User: The target is a PRC-barrel domain-containing protein from Ktedonobacterales.

Target sequence: MQNNAAETRKWSEIKGLAAVSIDTGTKMGTINDFYFDEQSNTIRAFLIKTGLFGHRVLLASSIHSVGADAITFAHENMLIKEGDKKELSTLVMGHSLLAFRVLSESGNVVGTVGNILLDTSTPATMRIISFEMAGGLLENISKRFSVFAADQVTRYGQDVIVISDAAAQDLNKGKS

Starting minibinder: DDFDNLDDSDAKYFVQDFVEEEGLNDDDDEKREARRFLRRFVRRQRRRGQRKNFKRNFRRAYRRYRRRR

Folding the sequences together gives this model.
Amino acid sequence: MQNNAAETRKWSEIKGLAAVSIDTGTKMGTINDFYFDEQSNTIRAFLIKTGLFGHRVLLASSIHSVGADAITFAHENMLIKEGDKKELSTLVMGHSLLAFRVLSESGNVVGTVGNILLDTSTPATMRIISFEMAGGLLENISKRFSVFAADQVTRYGQDVIVISDAAAQDLNKGKS
Amino acid sequence: DDFDNLDDSDAKYFVQDFVEEEGLNDDDDEKREARRFLRRFVRRQRRRGQRKNFKRNFRRAYRRYRRRR
Repeated sequence: MQNNAAETRKWSEIKGLAAVSIDTGTKMGTINDFYFDEQSNTIRAFLIKTGLFGHRVLLASSIHSVGADAITFAHENMLIKEGDKKELSTLVMGHSLLAFRVLSESGNVVGTVGNILLDTSTPATMRIISFEMAGGLLENISKRFSVFAADQVTRYGQDVIVISDAAAQDLNKGKS
Repeated sequence: DDFDNLDDSDAKYFVQDFVEEEGLNDDDDEKREARRFLRRFVRRQRRRGQRKNFKRNFRRAYRRYRRRR
């Protein structure tokens, strides 16, 4: 029996994980953010915090595994400076994406994103499976997080995610 | 060494995290001002040989700076 539940991870579970080089066994830093390619719906890289100020980039193509406690890669030199890969500047950063407002195609504001679920089974091509709406866990346990599948996104704007009206209606039913 | 060679990218991400953590306005003017302040603060701390509790001391110093401007 193949169970792929362990091959999906929420961003909140990935943020803060150790970034470890396999060749030296060294913790190089922690996962701080990600670069998202809206066109392919994939994570192209992680931003690694390596020190008090230091930040480096781990390209998705360089990831060996997304483990429970660490993200691993073969060699220390796979951590590069952001400026070494100019295409990264055109991608949406995770902290920005998680601040985007969610709109229906009809223009109704639905809310904001609180988390994302990633398919981590093939790290070089990690895709967003679904978005979890921001919710007040402190309000009560009976309140459910509302989720919409990534395939319900019809367009990414400057600071918004546009979803189908059907998906927006489903999210509103969950709020009642 | 981060203190000796604080580059623009590292400064950008430090300030980005700082602005978010402090609940400040996430706009370009705030970030630019914070980056400028950060560079001055780092130079002062390096000259004094003080690296302990950097983030806490930076936060305190920046909050004082914002109140006076």

Expert: Every structure and outcome here comes from a prediction model, and none is a binding measurement.

User: The first trial pairs D17Y with F54M. Binder D17, in helix 1, grazes target N32 and H55, while F54, in helix 3, rests against target L52 and F53. Would these mutations strengthen the binder's grip?

Expert: No, the predicted grip weakens. The variant has no reliable placement on the target, so contacts cannot explain the loss. The starting sequence remains the working design.

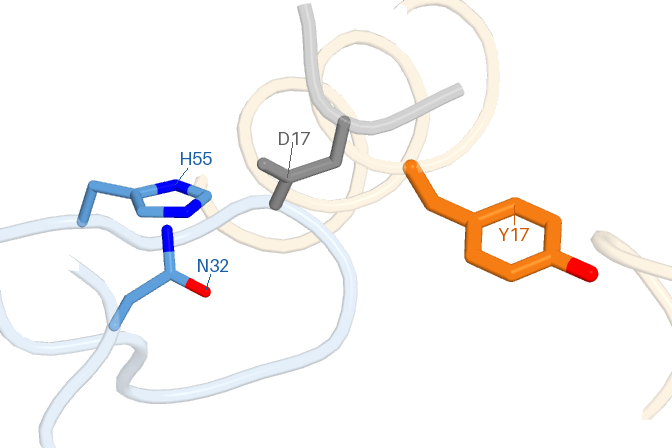
D17Y is overlaid on the earlier pose near target N32 and H55, with the old side chain gray, the new one orange and target residues blue. The close-ups each come from a single predicted structure, whose polar contacts are dashed; the text follows the consensus of the predictions, so the two can differ.

User: Binder L6, in the opening loop, touches target F53, and Q16, in helix 1, lies against target H95 and hydrogen-bonds to it. Can I order L6F with Q16Y without worrying about losing binding?

Expert: No, predicted binding drops, and the pair is left behind. How this variant docks is uncertain. Either added ring might crowd its site, but their effects cannot be separated.

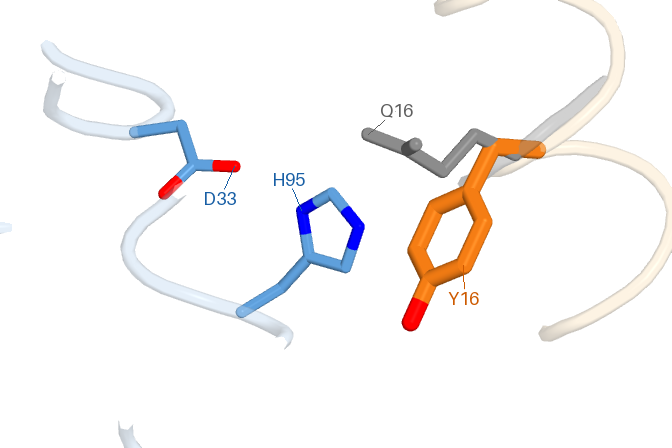
Q16Y is shown with target D33 and H95.

User: Binder loop residue D7 has no steady partner, and V42, in helix 2, only brushes target F53. Does D7H with V42Q make this a weaker binder?

Expert: No, computed binding is about the same. H7 also lacks a steady contact, and Q42 settles against target F53 without an evident benefit for the pair. The working design stays as it is.

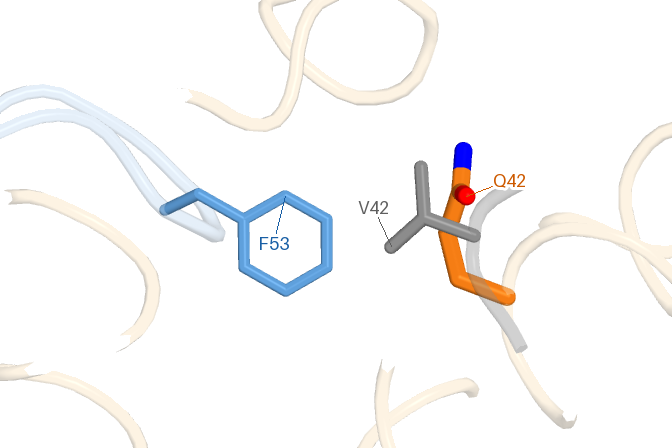
V42Q is shown beside target F53.

User: Binder Y13, in helix 1, hydrogen-bonds to target Y35 and E82 and touches L47, H55, E82 and M93. Up, down or flat: how does Y13H affect binding?

Expert: Up, by a large predicted margin, and Y13H enters the working design. H13 still sits against target L47 and H55 and hydrogen-bonds to E82, but gives up Y35 and M93. The smaller ring may fit this partly polar patch more comfortably while still offering a hydrogen bond donor to the carboxylate. Touching more residues need not mean a better fit.

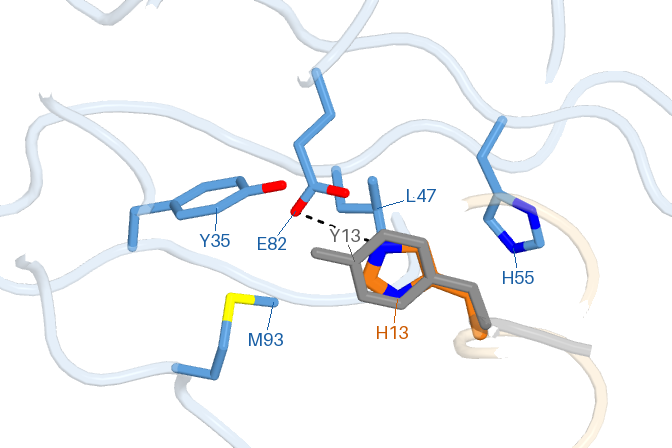
Y13H is shown among target Y35, L47, H55, E82 and M93.

User: Binder L6 leans on target F53, and E20, in helix 1, skims target K15 and H95. If I introduce L6N and E20K, what happens to binding?

Expert: Predicted binding decreases sharply, with no dependable pose, so neither is kept. Asparagine may be too polar to cover target F53, and lysine might repel target K15, but either could be responsible.

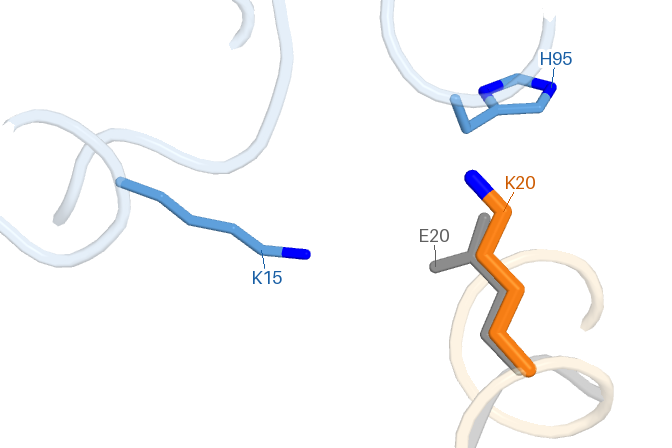
E20K is overlaid on the earlier pose near target K15 and H95.

User: Binder L6 and F54 both contact target F53, and F54 also meets target L52. Is it true that L6M with F54I would leave binding unaffected?

Expert: No, modelled binding rises, and both join the working design. M6 and I54 keep the same partners, while binder D2 gains contact with target G51 and binder H13 adds packing against target E82. Reshaping these side chains while keeping them hydrophobic may seat the target loop better, though this trial cannot divide the credit.

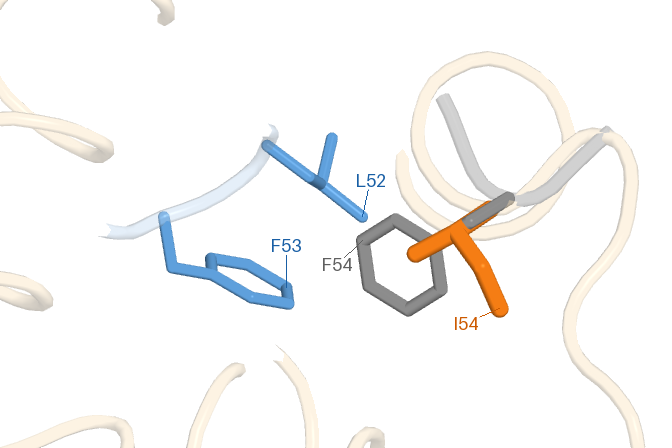
F54I is shown with target L52 and F53.

User: In binder helix 1, H13 touches target L47, H55 and E82, hydrogen-bonding to the last, and F14 presses on target F53. Would H13K with F14Y strengthen the grip?

Expert: No, the computed grip is far weaker, and the pair is dropped. No trustworthy pose emerges. Lysine may miss the packing of a flat ring, or tyrosine's hydroxyl may be unwelcome in the nonpolar surroundings of target F53.

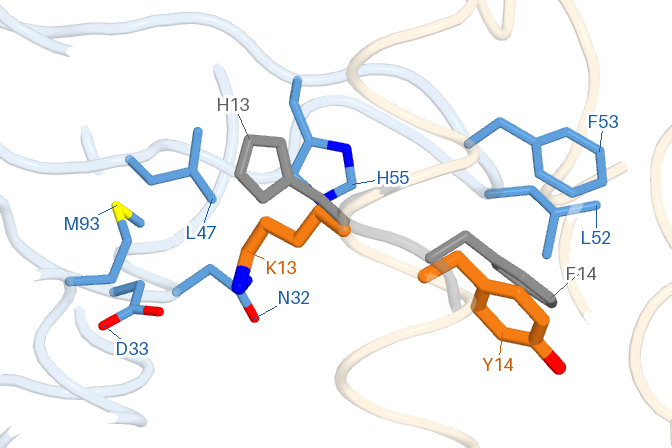
H13K and F14Y are overlaid on the earlier pose near target L47, L52, F53, H55 and M93.

User: Binder D10, in helix 1, lies against target F53 and G54 and hydrogen-bonds to the H55 backbone. Binder E20 just reaches target H95. Can I order D10L with E20A without risking binding?

Expert: No, binding is expected to fall steeply, so the working design stands. L10 retains only target G54, and A20 has no steady contact. Binder K55 gains target L52, but binder D2 loses its G51 contact and its bonds to the L52 and F53 backbone. Leucine's side chain cannot hydrogen-bond, which plausibly loosens the target loop, although D10L is not tested alone.

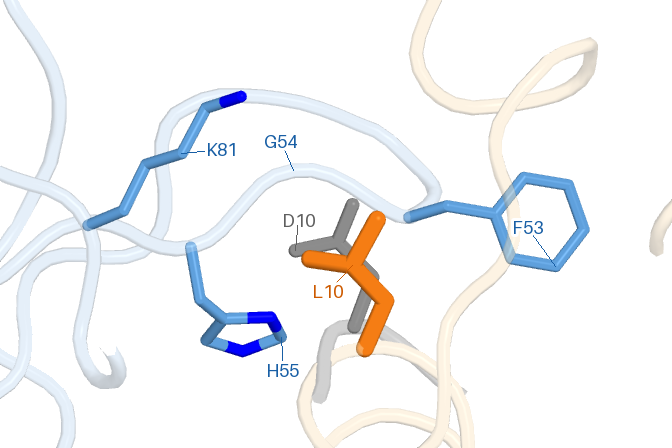
D10L is shown with target F53, G54, H55 and K81.

User: Binder D7 now forms a salt bridge with target K81, and H13 sits against target L47, H55 and E82. Does D7W with H13W make this a weaker binder?

Expert: Yes, far weaker in the prediction, and neither is retained. The bound arrangement is unresolved. Tryptophan cannot form the salt bridge at position 7 and may be too bulky at 13, consistent with histidine outperforming tyrosine there.

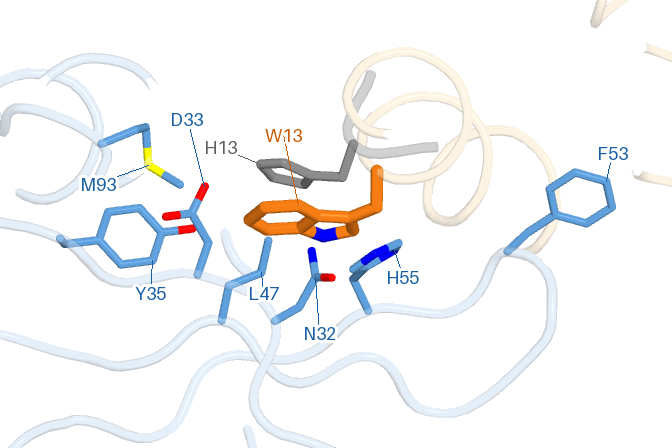
H13W is overlaid on the earlier pose near target Y35, L47, H55 and M93.

User: Binder H13 hydrogen-bonds to target E82, and binder Q16 to target H95. Up, down or flat: how does H13Y with Q16Y affect binding?

Expert: Down, by a large computed margin, so H13 and Q16 stay. Y13 keeps histidine's contacts and adds target M93, while Y16 touches target H95 without the hydrogen bond. Binder D2 loses its contact with target G51 and its bonds to the L52 and F53 backbone. Undoing Y13H probably contributes, and the missing H95 bond may add to the cost.

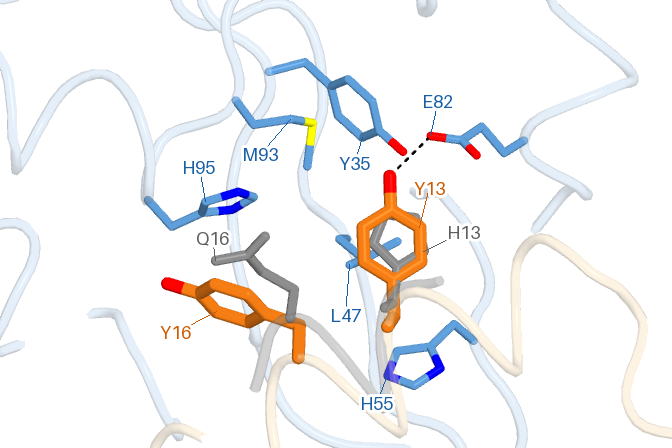
H13Y and Q16Y are shown with target Y35, L47, H55, E82, M93 and H95.

User: Binder F3, in the opening loop, and L38, in helix 2, both rest on target F53. Suppose I introduce F3Y and L38K: what happens to binding?

Expert: Modelled binding decreases greatly, and both are discarded. The model cannot place this variant with confidence. A charge in the hydrophobic cluster around target F53 is a plausible cause, though F3Y may also matter.

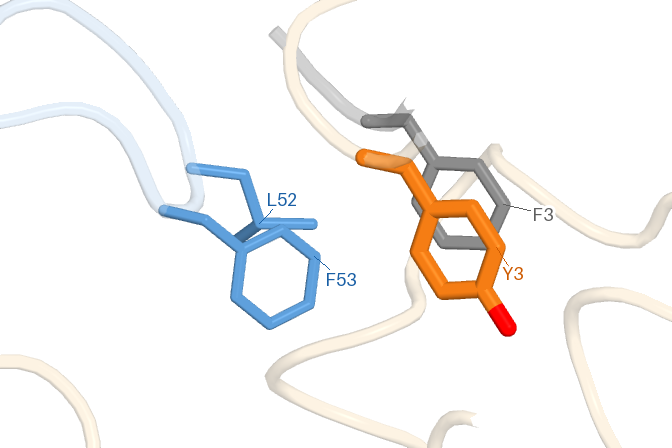
F3Y is shown near target L52 and F53.

User: Binder loop residue D2 lies along target G51 through G54, hydrogen-bonding to the backbone of L52, F53 and G54. Its neighbour F3 touches target F53. Is it true that D2S with F3Y would leave binding unaffected?

Expert: No, predicted binding drops, and the working design is unchanged. Y3 still meets target F53, but S2 makes no lasting contact. The shorter, uncharged serine may be unable to hold that backbone as aspartate does, although a cost from tyrosine's hydroxyl remains possible.

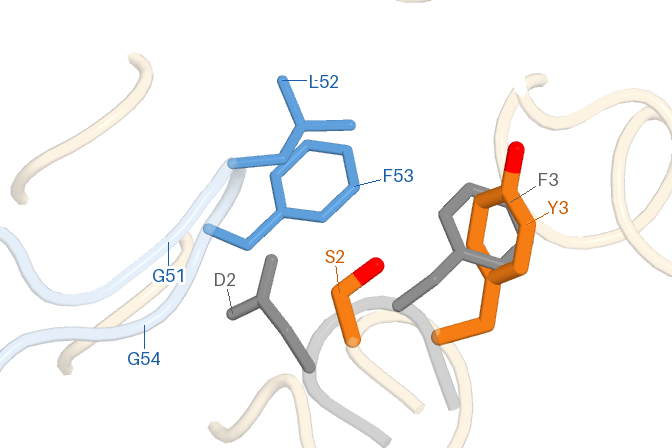
D2S and F3Y are shown along target G51, L52, F53 and G54.

User: With binder F3 against target F53 and binder E20 only grazing target H95, would F3V with E20A strengthen the grip?

Expert: Yes, predicted binding strengthens, and both are carried forward. V3 only brushes target F53, A20 has no steady partner, and binder K55, in helix 3, gains contact with target L52. These contacts do not clearly explain the gain or say which mutation helps. Since E20A is acceptable here, D10L looks the likelier culprit in their earlier pairing.

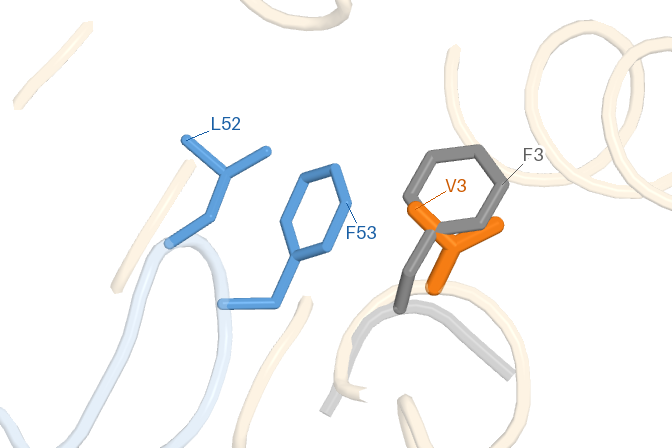
F3V is shown near target L52 and F53.

User: Binder D10 touches target F53 and G54 and bonds to the H55 backbone, while binder F14 also contacts F53. Can I order D10L with F14T without worrying about binding?

Expert: No, computed binding falls heavily, with no credible pose, and the pair is set aside. It removes both a hydrogen bond acceptor and an aromatic surface beside the same target loop, and either loss could matter.

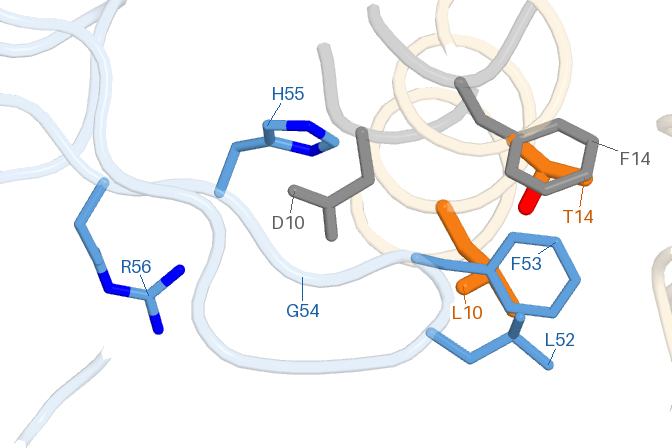
D10L and F14T are overlaid on the earlier pose beside target L52, F53, G54, H55 and R56.

User: In binder helix 1, S9 hydrogen-bonds to target E82, and Q16 to target H95. Does S9K with Q16N make this a weaker binder?

Expert: Yes, it is predicted to be weaker, so neither stays. K9 and N16 touch the same partners without those hydrogen bonds. Binder K12 also loses its salt bridge to target E82, and packing is lost between binder H13 and E82 and between binder D10 and target G54. Lysine may disturb the arrangement around E82 despite its complementary charge, and asparagine may be too short to bond to H95.

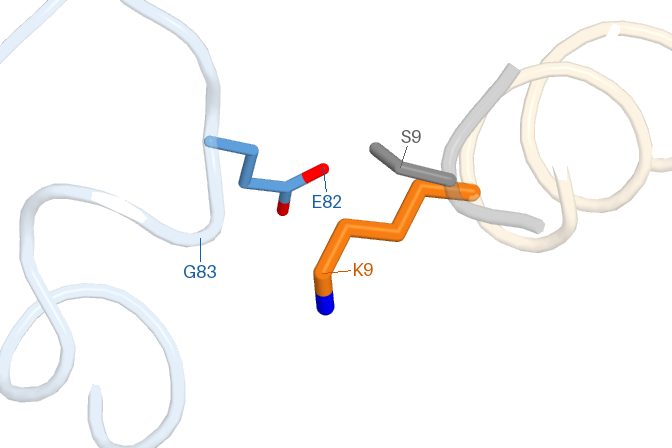
S9K is shown with target E82 and G83.

User: Binder D10 bonds to the backbone of target H55, and binder Q16 bonds to target H95. Up, down or flat: how does D10W with Q16I affect binding?

Expert: Down, and far down in the prediction, leaving the working design as it is. There is no reliable pose to inspect. Both mutations replace hydrogen-bonding groups with largely nonpolar bulk, which probably suits these sites poorly.

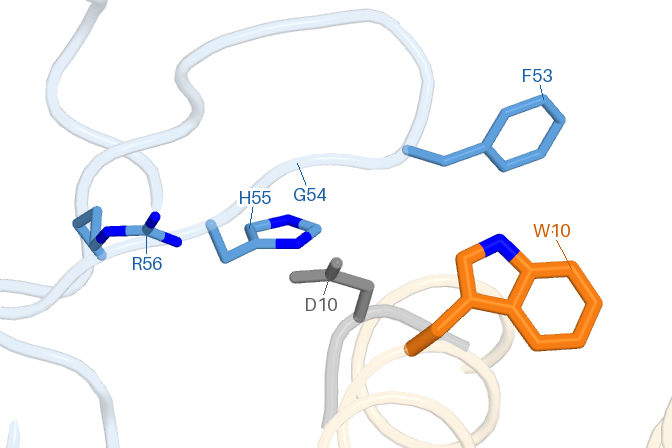
D10W is shown with target F53, G54, H55 and R56.

User: In the current working design, binder D2 only skims target L52 and F53. If I introduce D2M alone, what happens to binding?

Expert: Modelled binding decreases, so D2 stays. M2 makes the same faint contacts, while binder K55 now lies near the likewise positive target K49. That repulsion might contribute, but the contacts at position 2 do not explain the loss.

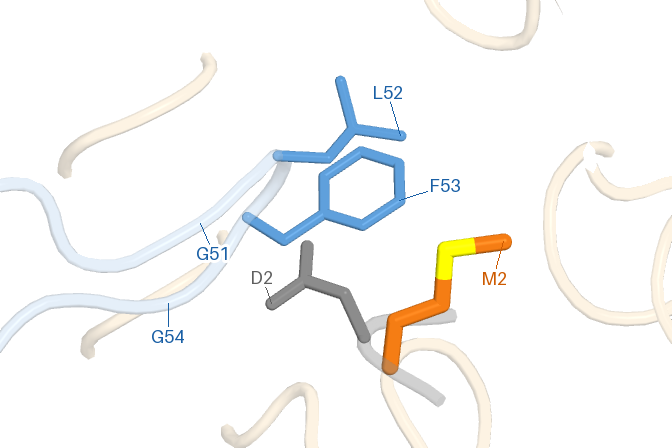
D2M is shown along target G51, L52, F53 and G54.

User: Binder M6 lies against target F53. Is it true that reverting it with M6L would leave binding unaffected?

Expert: No, predicted binding drops, and M6 is kept. L6 still touches target F53, and binder K55 again approaches target K49. This single mutation shows that methionine is favored over leucine in this background, perhaps because its flexible, unbranched chain adapts better to the ring.

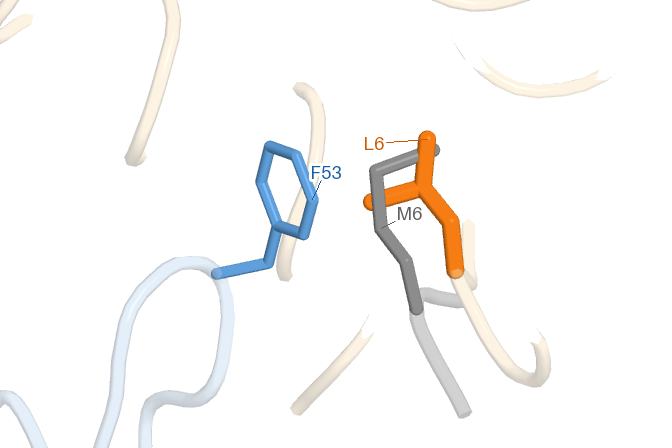
M6L is shown beside target F53.

User: Which design comes out best overall?

Expert: The best carries F3V, L6M, Y13H, E20A and F54I. It is predicted to bind far better than the start, with a confidently modelled interface.

Final sequence: DDVDNMDDSDAKHFVQDFVAEEGLNDDDDEKREARRFLRRFVRRQRRRGQRKNIKRNFRRAYRRYRRRR

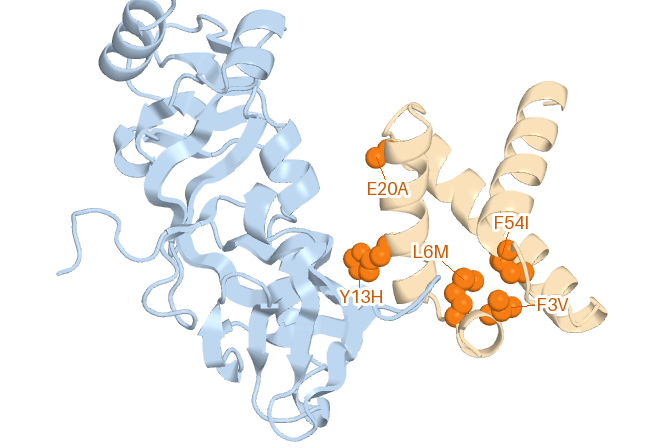
The whole final complex shows the target in pale blue and the binder in pale orange, with side chains that differ from the start as orange spheres.

User: What does this target want from a binder?

Expert: The predictions favor a hydrophobic cradle for target F53, built from binder M6, F14, L38, V42 and I54, with I54 and K55 also covering target L52. Methionine is preferred to leucine at position 6, position 42 appears to tolerate glutamine, and position 3 need not be aromatic.

Along binder helix 1, they favor polar side chains of suitable reach. A compact histidine at 13 fits against target L47 and H55 and joins binder S9 and K12 in holding target E82. Binder D10 bonds to the target's H55 backbone, Q16 to its H95, and D17 to its N32. Alanine suffices at binder position 20, while aspartate is worth keeping at 2 despite its faint contacts.

The predictions argue against larger rings or lysine at binder position 13, asparagine at 6, lysine at 38, replacing F14 with a more polar residue, and giving up the hydrogen bonds at 9, 10 and 16. Most of those warnings come from paired mutations, so they are less certain than the individually tested preferences for H13, M6 and D2.